Target, a RimJ/RimL family protein N-acetyltransferase from Hyphomicrobiales: MRHLQLSTRRASIRLFVPEDAPDIFASISPEITRHMAWDPPETEAAFADVWRSWLKTIEDGSEFHFVVRSRNDDRFLGVIGVHAALTGTPELGIWLRSEAHGLGFGRELIGTIIGWASESFPIRYFEYPVAEENIASRRIAEAYGGEVRGHRTNPKYRSLVYHIPPMRA

Starting design, a 79-residue minibinder: MKLSKKEMAAALAFLLELLAETKVFKNEDARKFLLEMAKEIAENEDPEGLKRFVKMVSLFLGISEEEVKKRIKEYIKKQ

Backbone model:
């Protein structure tokens, strides 16, 4: 699986490798995780437990964990997760470092991931949970034909669960 | 690649043998998904489905799609 590489106009998307961990850990903050179901790991050791599990799920095909970098200077931009990958209804998650917000990366990246996954797997729909207050992410889901089909609540926020249809040829 | 019904079934069986060597096939849910996908491709004689399956085998084995296609052709010639 180490050969999977995707590109957008401005970004490269590659599967996580342990060498990516310092950049990811340095970028995780309470601000980023406010609208995510998990909290920032307090130490690099705690984060290592997380990314070791990513390596296992990548290897057995249950998840894809992608690292996003700028094509121009290889600067770390964010992470994309594809969960329940081989089920026909994978769940997408994305977070970007603060400096990448508001620049159109989310739409660019989500479009590339759904295009790749739709071409690679038989997809009925993608699940895309988005915090209700995250208007920008909701607009991204809707731009790709997503419709709200459910919701989830956790101690931090209420999220809407979009179903995004597979990308048509 | 244009395959008869029998050739497509043979190609899919061969591709499943290649996947059996991967840790993906140790994952019960992934294995069931891949087996059902192959079954539906064969039953519907679906060439676009076969292209998609080749991409998945390429992905999980870490070899190019061209190399996967080459191995299919070699396997079919021996049949």
């Amino acid at each position: 699986m180490r050969h999977l590489q995707l590109s957008t106009r401005r970004a490269s998307i590659r599967l996580f490798v342990p060498e990516d961990a310092p950049d990811i850990f340095a970028s995780i903050s309470p601000e980023i995780t406010r609208h995510m179901a998990w909290d920032p790991p307090e130490t690099e050791a705690a984060f290592a437990d997380v990314w070791r599990s990513w390596l296992k799920t990548i290897e057995d095909g249950s998840e894809f964990h992608f690292v996003v970098r700028s094509r121009n200077d290889d600067r770390f931009l964010g992470v994309i997760g594809v969960h329940a990958a081989l089920t026909g209804t994978p769940e997408l998650g994305i977070w970007l470092r603060s400096e990448a917000h508001g620049l159109g990366f989310g739409r660019e990246l989500i479009g590339t991931i759904i295009g790749w996954a739709s071409e690679s797997f038989p997809i009925r729909y993608f699940e895309y949970p988005v915090a209700e207050e995250n208007i920008a992410s909701r607009r991204i889901a809707e731009a790709y034909g997503g419709e709200v089909r459910g919701h989830r609540t956790n101690p931090k926020y209420r999220s809407l669960v979009y179903h995004i249809p597979p990308m048509r040829a | 690649m244009k395959l008869s019904k029998k050739e497509m079934a043979a190609a899919l069986a061969f591709l499943l043998e290649l996947l059996a060597e991967t840790k993906v096939f140790k994952n019960e849910d992934a294995r069931k998904f891949l087996l059902e996908m192959a079954k539906e491709i064969a039953e519907n004689e679906d060439p676009e489905g076969l292209k998609r399956f080749v991409k998945m085998v390429s992905l999980f084995l870490g070899i190019s799609e061209e190399e996967v296609k080459k191995r299919i052709k070699e396997y079919i010639k021996k049949q």

The site on the target took in the N-terminal residues M1 to L4, the stretch from E59 to F64, the loop from L86 to G88, and a helix end and loop between W116 and P122. The binder faced it with its second and third helices and nearby loops. All structures and outcomes here are computational predictions, and none was measured. Each candidate was made from, and compared with, the working design, meaning the best one up to that point.

The first candidate, K23S/L59V, ranked worse than the starting design. In a binder loop, K23 had formed a salt bridge with target E59, and serine replaced it with an uncharged hydrogen bond. On the third helix, L59 had rested against target M1, L4 and F64 and made a backbone-to-backbone hydrogen bond with M1, whereas the shorter valine reached only F64. Either loss could explain the result, and neither edit was kept.

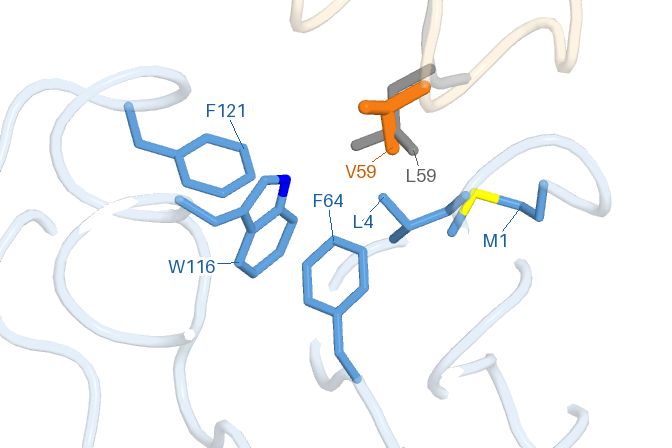
L59V near target M1, L4, F64 and F121, with the old side chain in gray, the new one in orange and target residues in blue. Only one of the repeated predictions is pictured each time, with dashes for its possible hydrogen bonds; some don't hold up in repeat predictions, and the text doesn't count them.

N27Q was predicted to bind worse. This loop asparagine had lain against target D60 and hydrogen-bonded to its backbone. Glutamine preserved the bond but not the close fit, suggesting that its extra methylene held the residue less snugly.

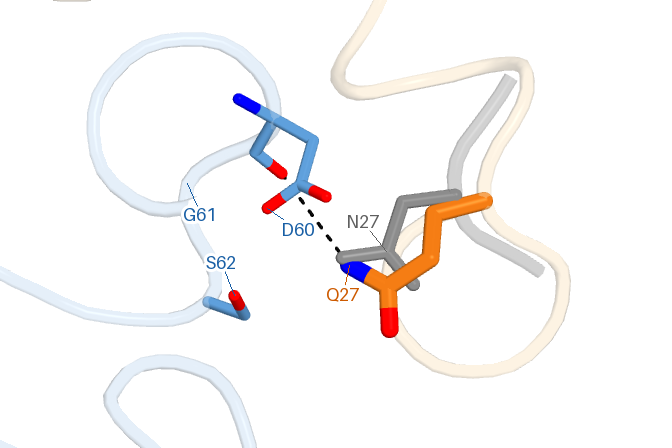
N27Q beside target D60, G61 and S62.

The pair A30N/K55R ranked better and became the working design. On the second helix, A30 had touched only target L86. Asparagine kept that contact and added a hydrogen bond to the backbone of target D60, while binder N27 lost its own bond there. On the third helix, arginine traded the lysine's salt bridge with target E119 for close contact and a hydrogen bond to that residue's backbone. Binder F33 also gained target G88, and binder L59 gained target F121. The pair may have seated both helices more closely, though the credit cannot be divided between the edits.

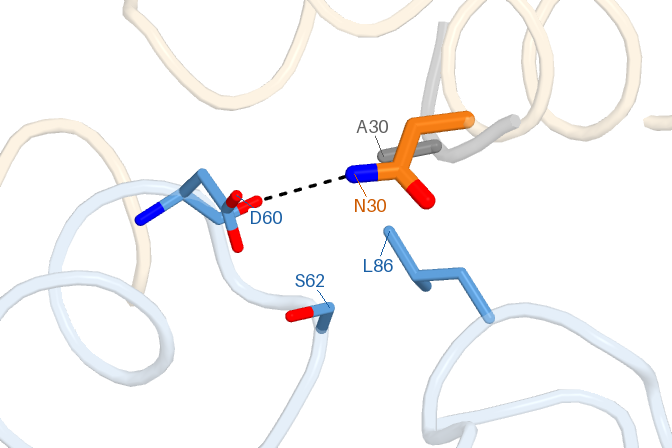
A30N with target D60, S62 and L86.

R52E was predicted to be severely damaging. From the third helix, arginine had stretched across target S120, F121 and P122 and donated a hydrogen bond to the F121 backbone. Glutamate only grazed S120 and P122, and binder F33 lost its contact with target G88. Carbonyl oxygens at the end of a helix suit a positive hydrogen-bond donor, so a shorter, negative side chain was probably a poor match, especially near target E119.

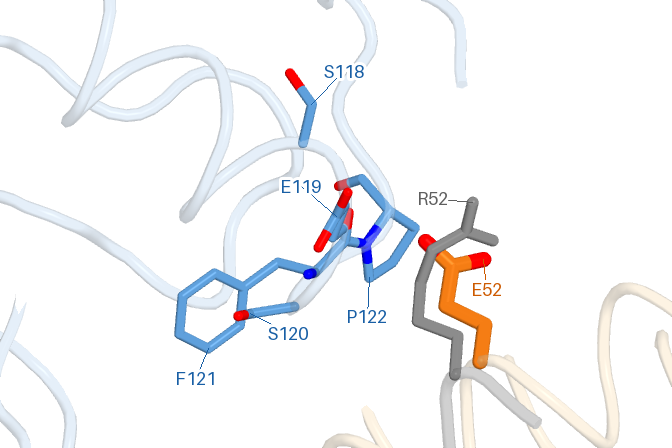
R52E next to target residues S118 to P122.

G62D was predicted to be advantageous and was carried forward. The glycine, in the loop after the third helix, had made only slight contact with target M1 and R2. Aspartate hydrogen-bonded to the M1 backbone, formed a salt bridge with R2 and leaned against H3. The gain plausibly came from placing a compact polar side chain beside the target's N-terminal segment, where there had been none.

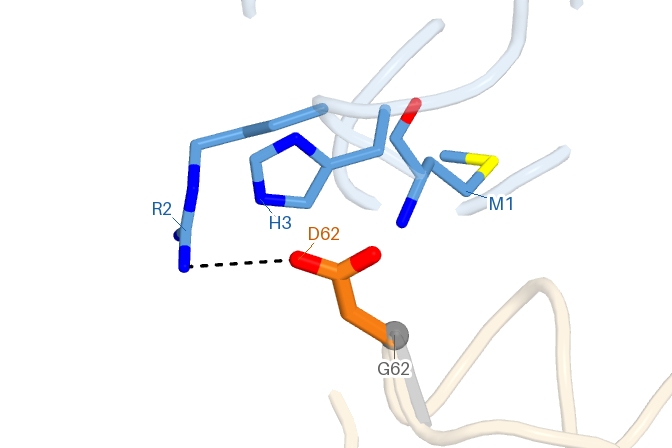
G62D alongside target M1, R2 and H3.

V24A was predicted to be tolerated, ranking about level with the working design, which stayed as it was. The loop valine had touched target D60, while alanine merely brushed E59 and D60. The salt bridge between binder D62 and target R2 also disappeared, so neither contact seemed to count for much.

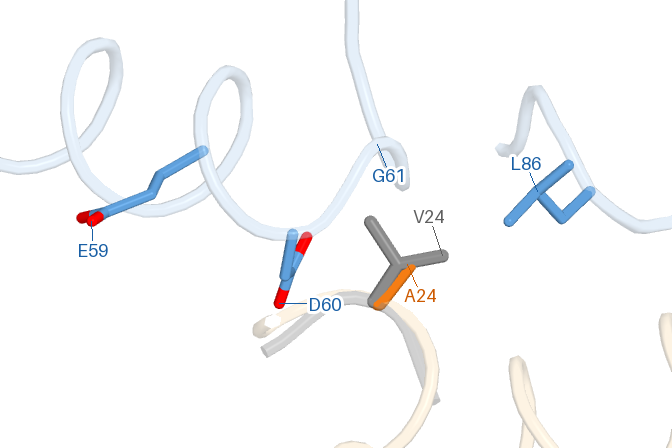
V24A near target E59, D60, G61 and L86.

N27Y/M56K ranked far worse. Binder N27 had by then been only loosely in touch with target D60, while M56, on the third helix, had rested on target F121. The candidate could not be placed on the target with confidence, so there were no new contacts to interpret. Lysine may have brought a charge into a nonpolar patch, or tyrosine may have crowded the loop, but the two effects were not separated.

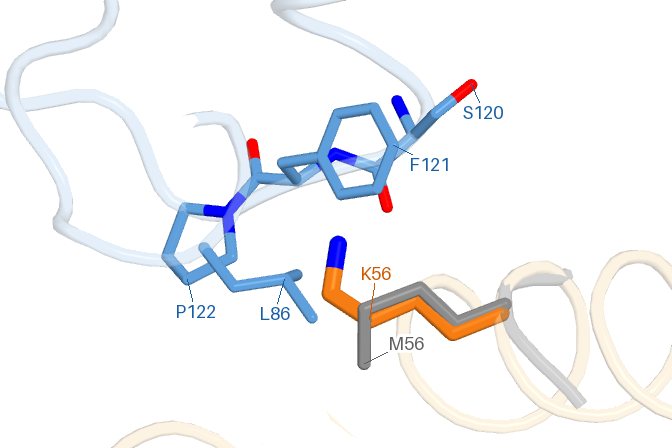
M56K, with the variant overlaid on the earlier design's pose, near target L86, S120, F121 and P122.

With M37F the binder was predicted to bind better, and this candidate became the working design. Both side chains at this second-helix position touched target P122 and nothing else, so the contacts alone did not explain the gain. A firmer hydrophobic side chain may have suited the proline ring better than flexible methionine did. The salt bridge from binder D62 to target R2 was again absent, leaving D62 against M1 and H3 with a hydrogen bond to H3.

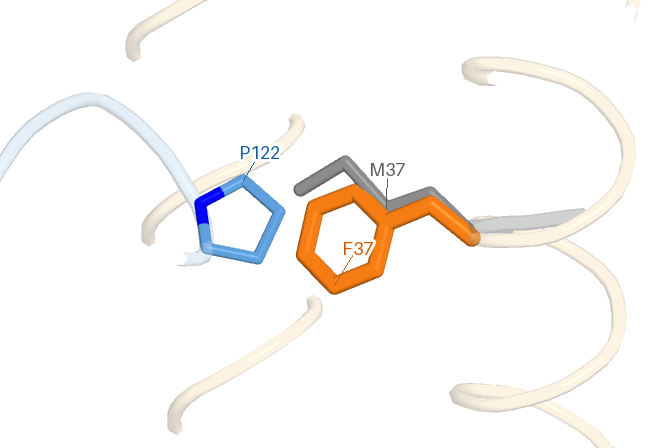
M37F and target P122.

E21K left the ranking essentially unchanged and was not adopted. Neither glutamate nor lysine at this loop position made lasting contact with the target, which probably explains why a full reversal of charge mattered so little.

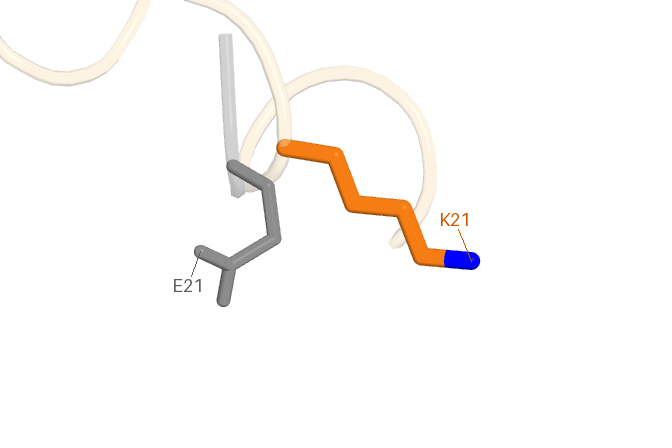
E21K, with no target residue near enough to be drawn.

The combination F33M/D62W was predicted to bind much worse. On the second helix, F33 had spanned target L86, T87, G88 and P122, but methionine touched only T87. Tryptophan at binder position 62 kept the hydrogen bond to target H3 and exchanged contact with M1 for R2. Binder R52 also lost its contact with target E119 and a hydrogen bond it had been making to the S118 backbone. This candidate alone could not show which edit was responsible.

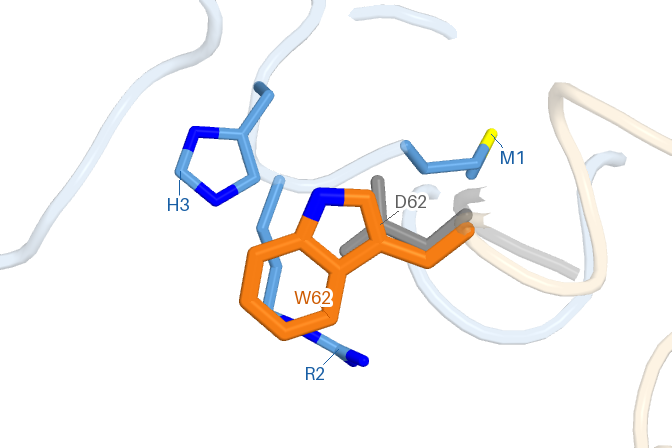
D62W beside target M1, R2 and H3.

F37I ranked about the same as the working design, so phenylalanine stayed. Isoleucine still met target P122, and binder M56 gained contact with that proline, while binder R52 lost its bond to the target S118 backbone. An aromatic ring therefore seemed unnecessary at position 37. Phenylalanine and isoleucine are both hydrophobic and less flexible than methionine, which may be what mattered.

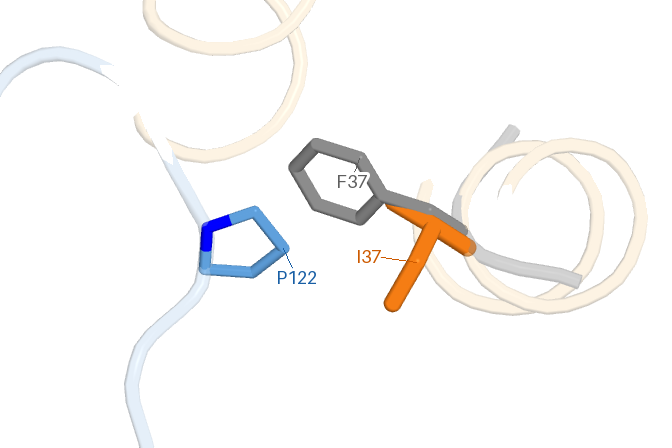
F37I and target P122.

On its own, F33M was predicted to be strongly damaging. Of the four target residues the phenylalanine had covered, methionine retained only L86. A broad, flat ring apparently bridged the L86 to G88 loop and P122 in a way that a slender chain could not. This edit was enough to account for the earlier F33M/D62W result, leaving the effect of tryptophan unknown.

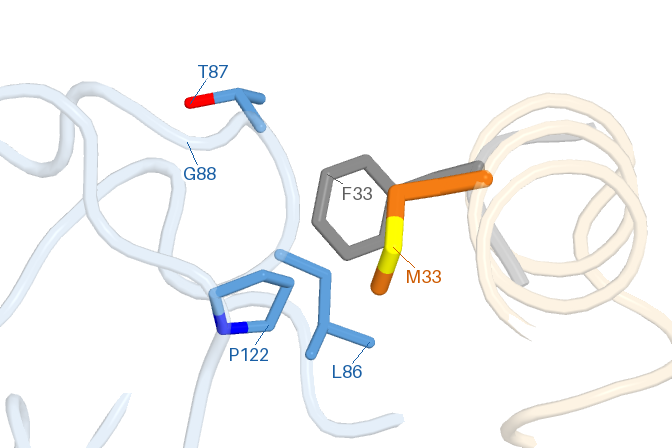
F33M among target L86, T87, G88 and P122.

F33Y ranked far worse as well. Tyrosine kept all four of the phenylalanine's contacts and added a hydrogen bond to the backbone of target P122, so the contacts gave no reason for the drop. Perhaps the hydroxyl strained a tight fit or was costly to remove from water. Together with methionine, it suggested that this spot was selective for both shape and nonpolar character.

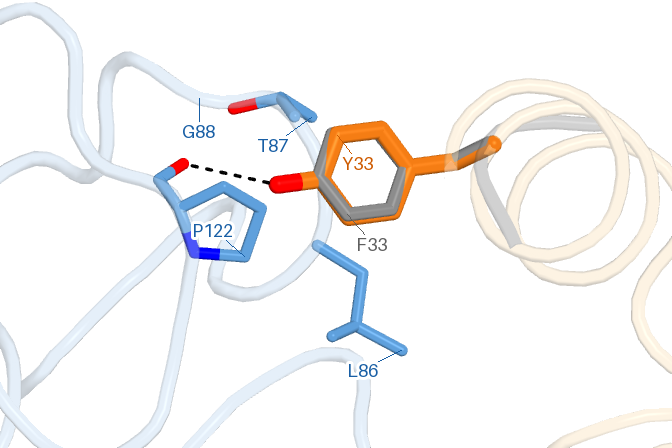
F33Y among target L86, T87, G88 and P122.

For D62Y, the prediction was worse binding. Aspartate had touched target M1 and H3 and hydrogen-bonded to H3, whereas tyrosine only lay against H3. The large ring probably could not put its polar group where the short carboxylate had sat.

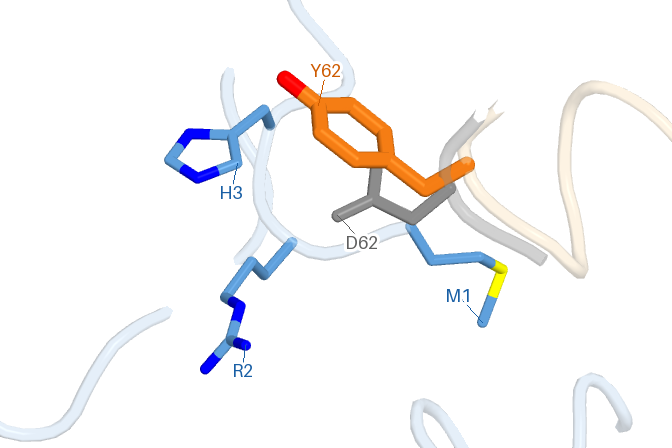
D62Y near target M1, R2 and H3.

L59M/F60R was predicted to be highly damaging. Methionine kept the leucine's backbone hydrogen bond to target M1 and its contacts with M1, L4 and F121, but lost F64. Next to it on the third helix, F60 had lain against target M1 and L86. Arginine gave up L86 and hydrogen-bonded to the backbone of target I58, while binder D62 lost its bond to target H3. Thinner nonpolar contact and a newly introduced charge were likely causes, though neither edit was tried alone.

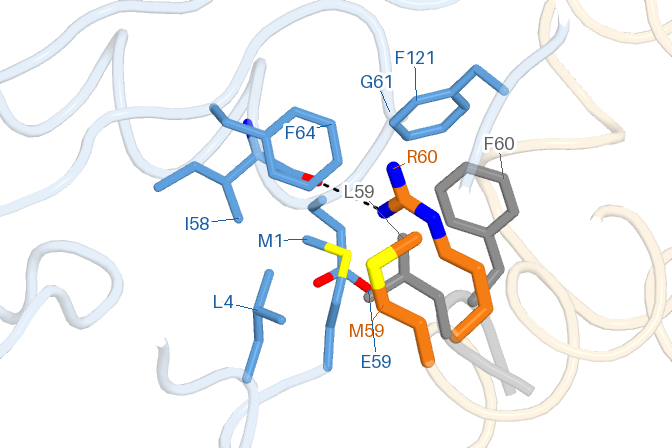
L59M/F60R with target M1, L4, I58, F64 and F121.

The best design overall carried A30N/M37F/K55R/G62D. It ranked far better than the starting design, and its interface was predicted with confidence.

Final design: MKLSKKEMAAALAFLLELLAETKVFKNEDNRKFLLEFAKEIAENEDPEGLKRFVRMVSLFLDISEEEVKKRIKEYIKKQ

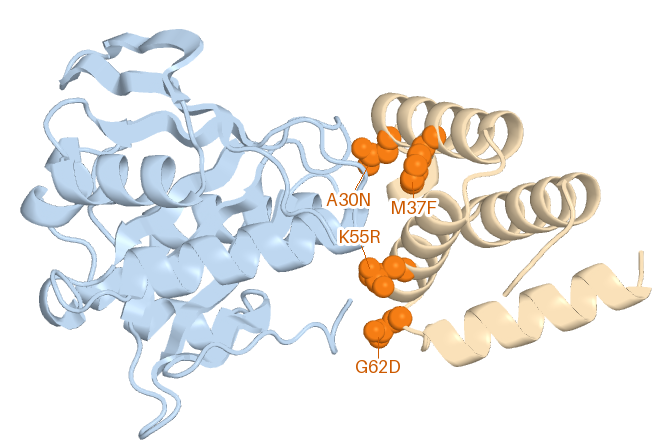
The final complex, with the target in pale blue, the binder in pale orange and the side chains that differ from the start as orange spheres.

Against this target, the predictions favored a hydrophobic center bordered by polar side chains. The clearest requirements on the binder were phenylalanine at 33, spanning target L86 to G88 and P122, and arginine at 52, reaching the backbone between target S118 and F121. A firm hydrophobic residue at 37, either phenylalanine or isoleucine, suited target P122. Binder M56, L59 and F60 covered the nonpolar surface of target M1, L4, F64, L86 and F121, and appeared worth keeping, although they were changed only in paired edits.

At the border, the predictions favored aspartate at binder position 62 beside the target's N-terminus, and the N30/R55 pair bonding to the backbone at target D60 and E119. Binder positions 21 and 24 accepted the changes tried. The predictions argued against methionine or tyrosine at 33, an acid at 52, tyrosine at 62, glutamine at 27 in the starting design and, less certainly, charges at 56 or 60. An added hydrogen bond did not by itself mean better predicted binding, particularly when it came with a change to the hydrophobic center.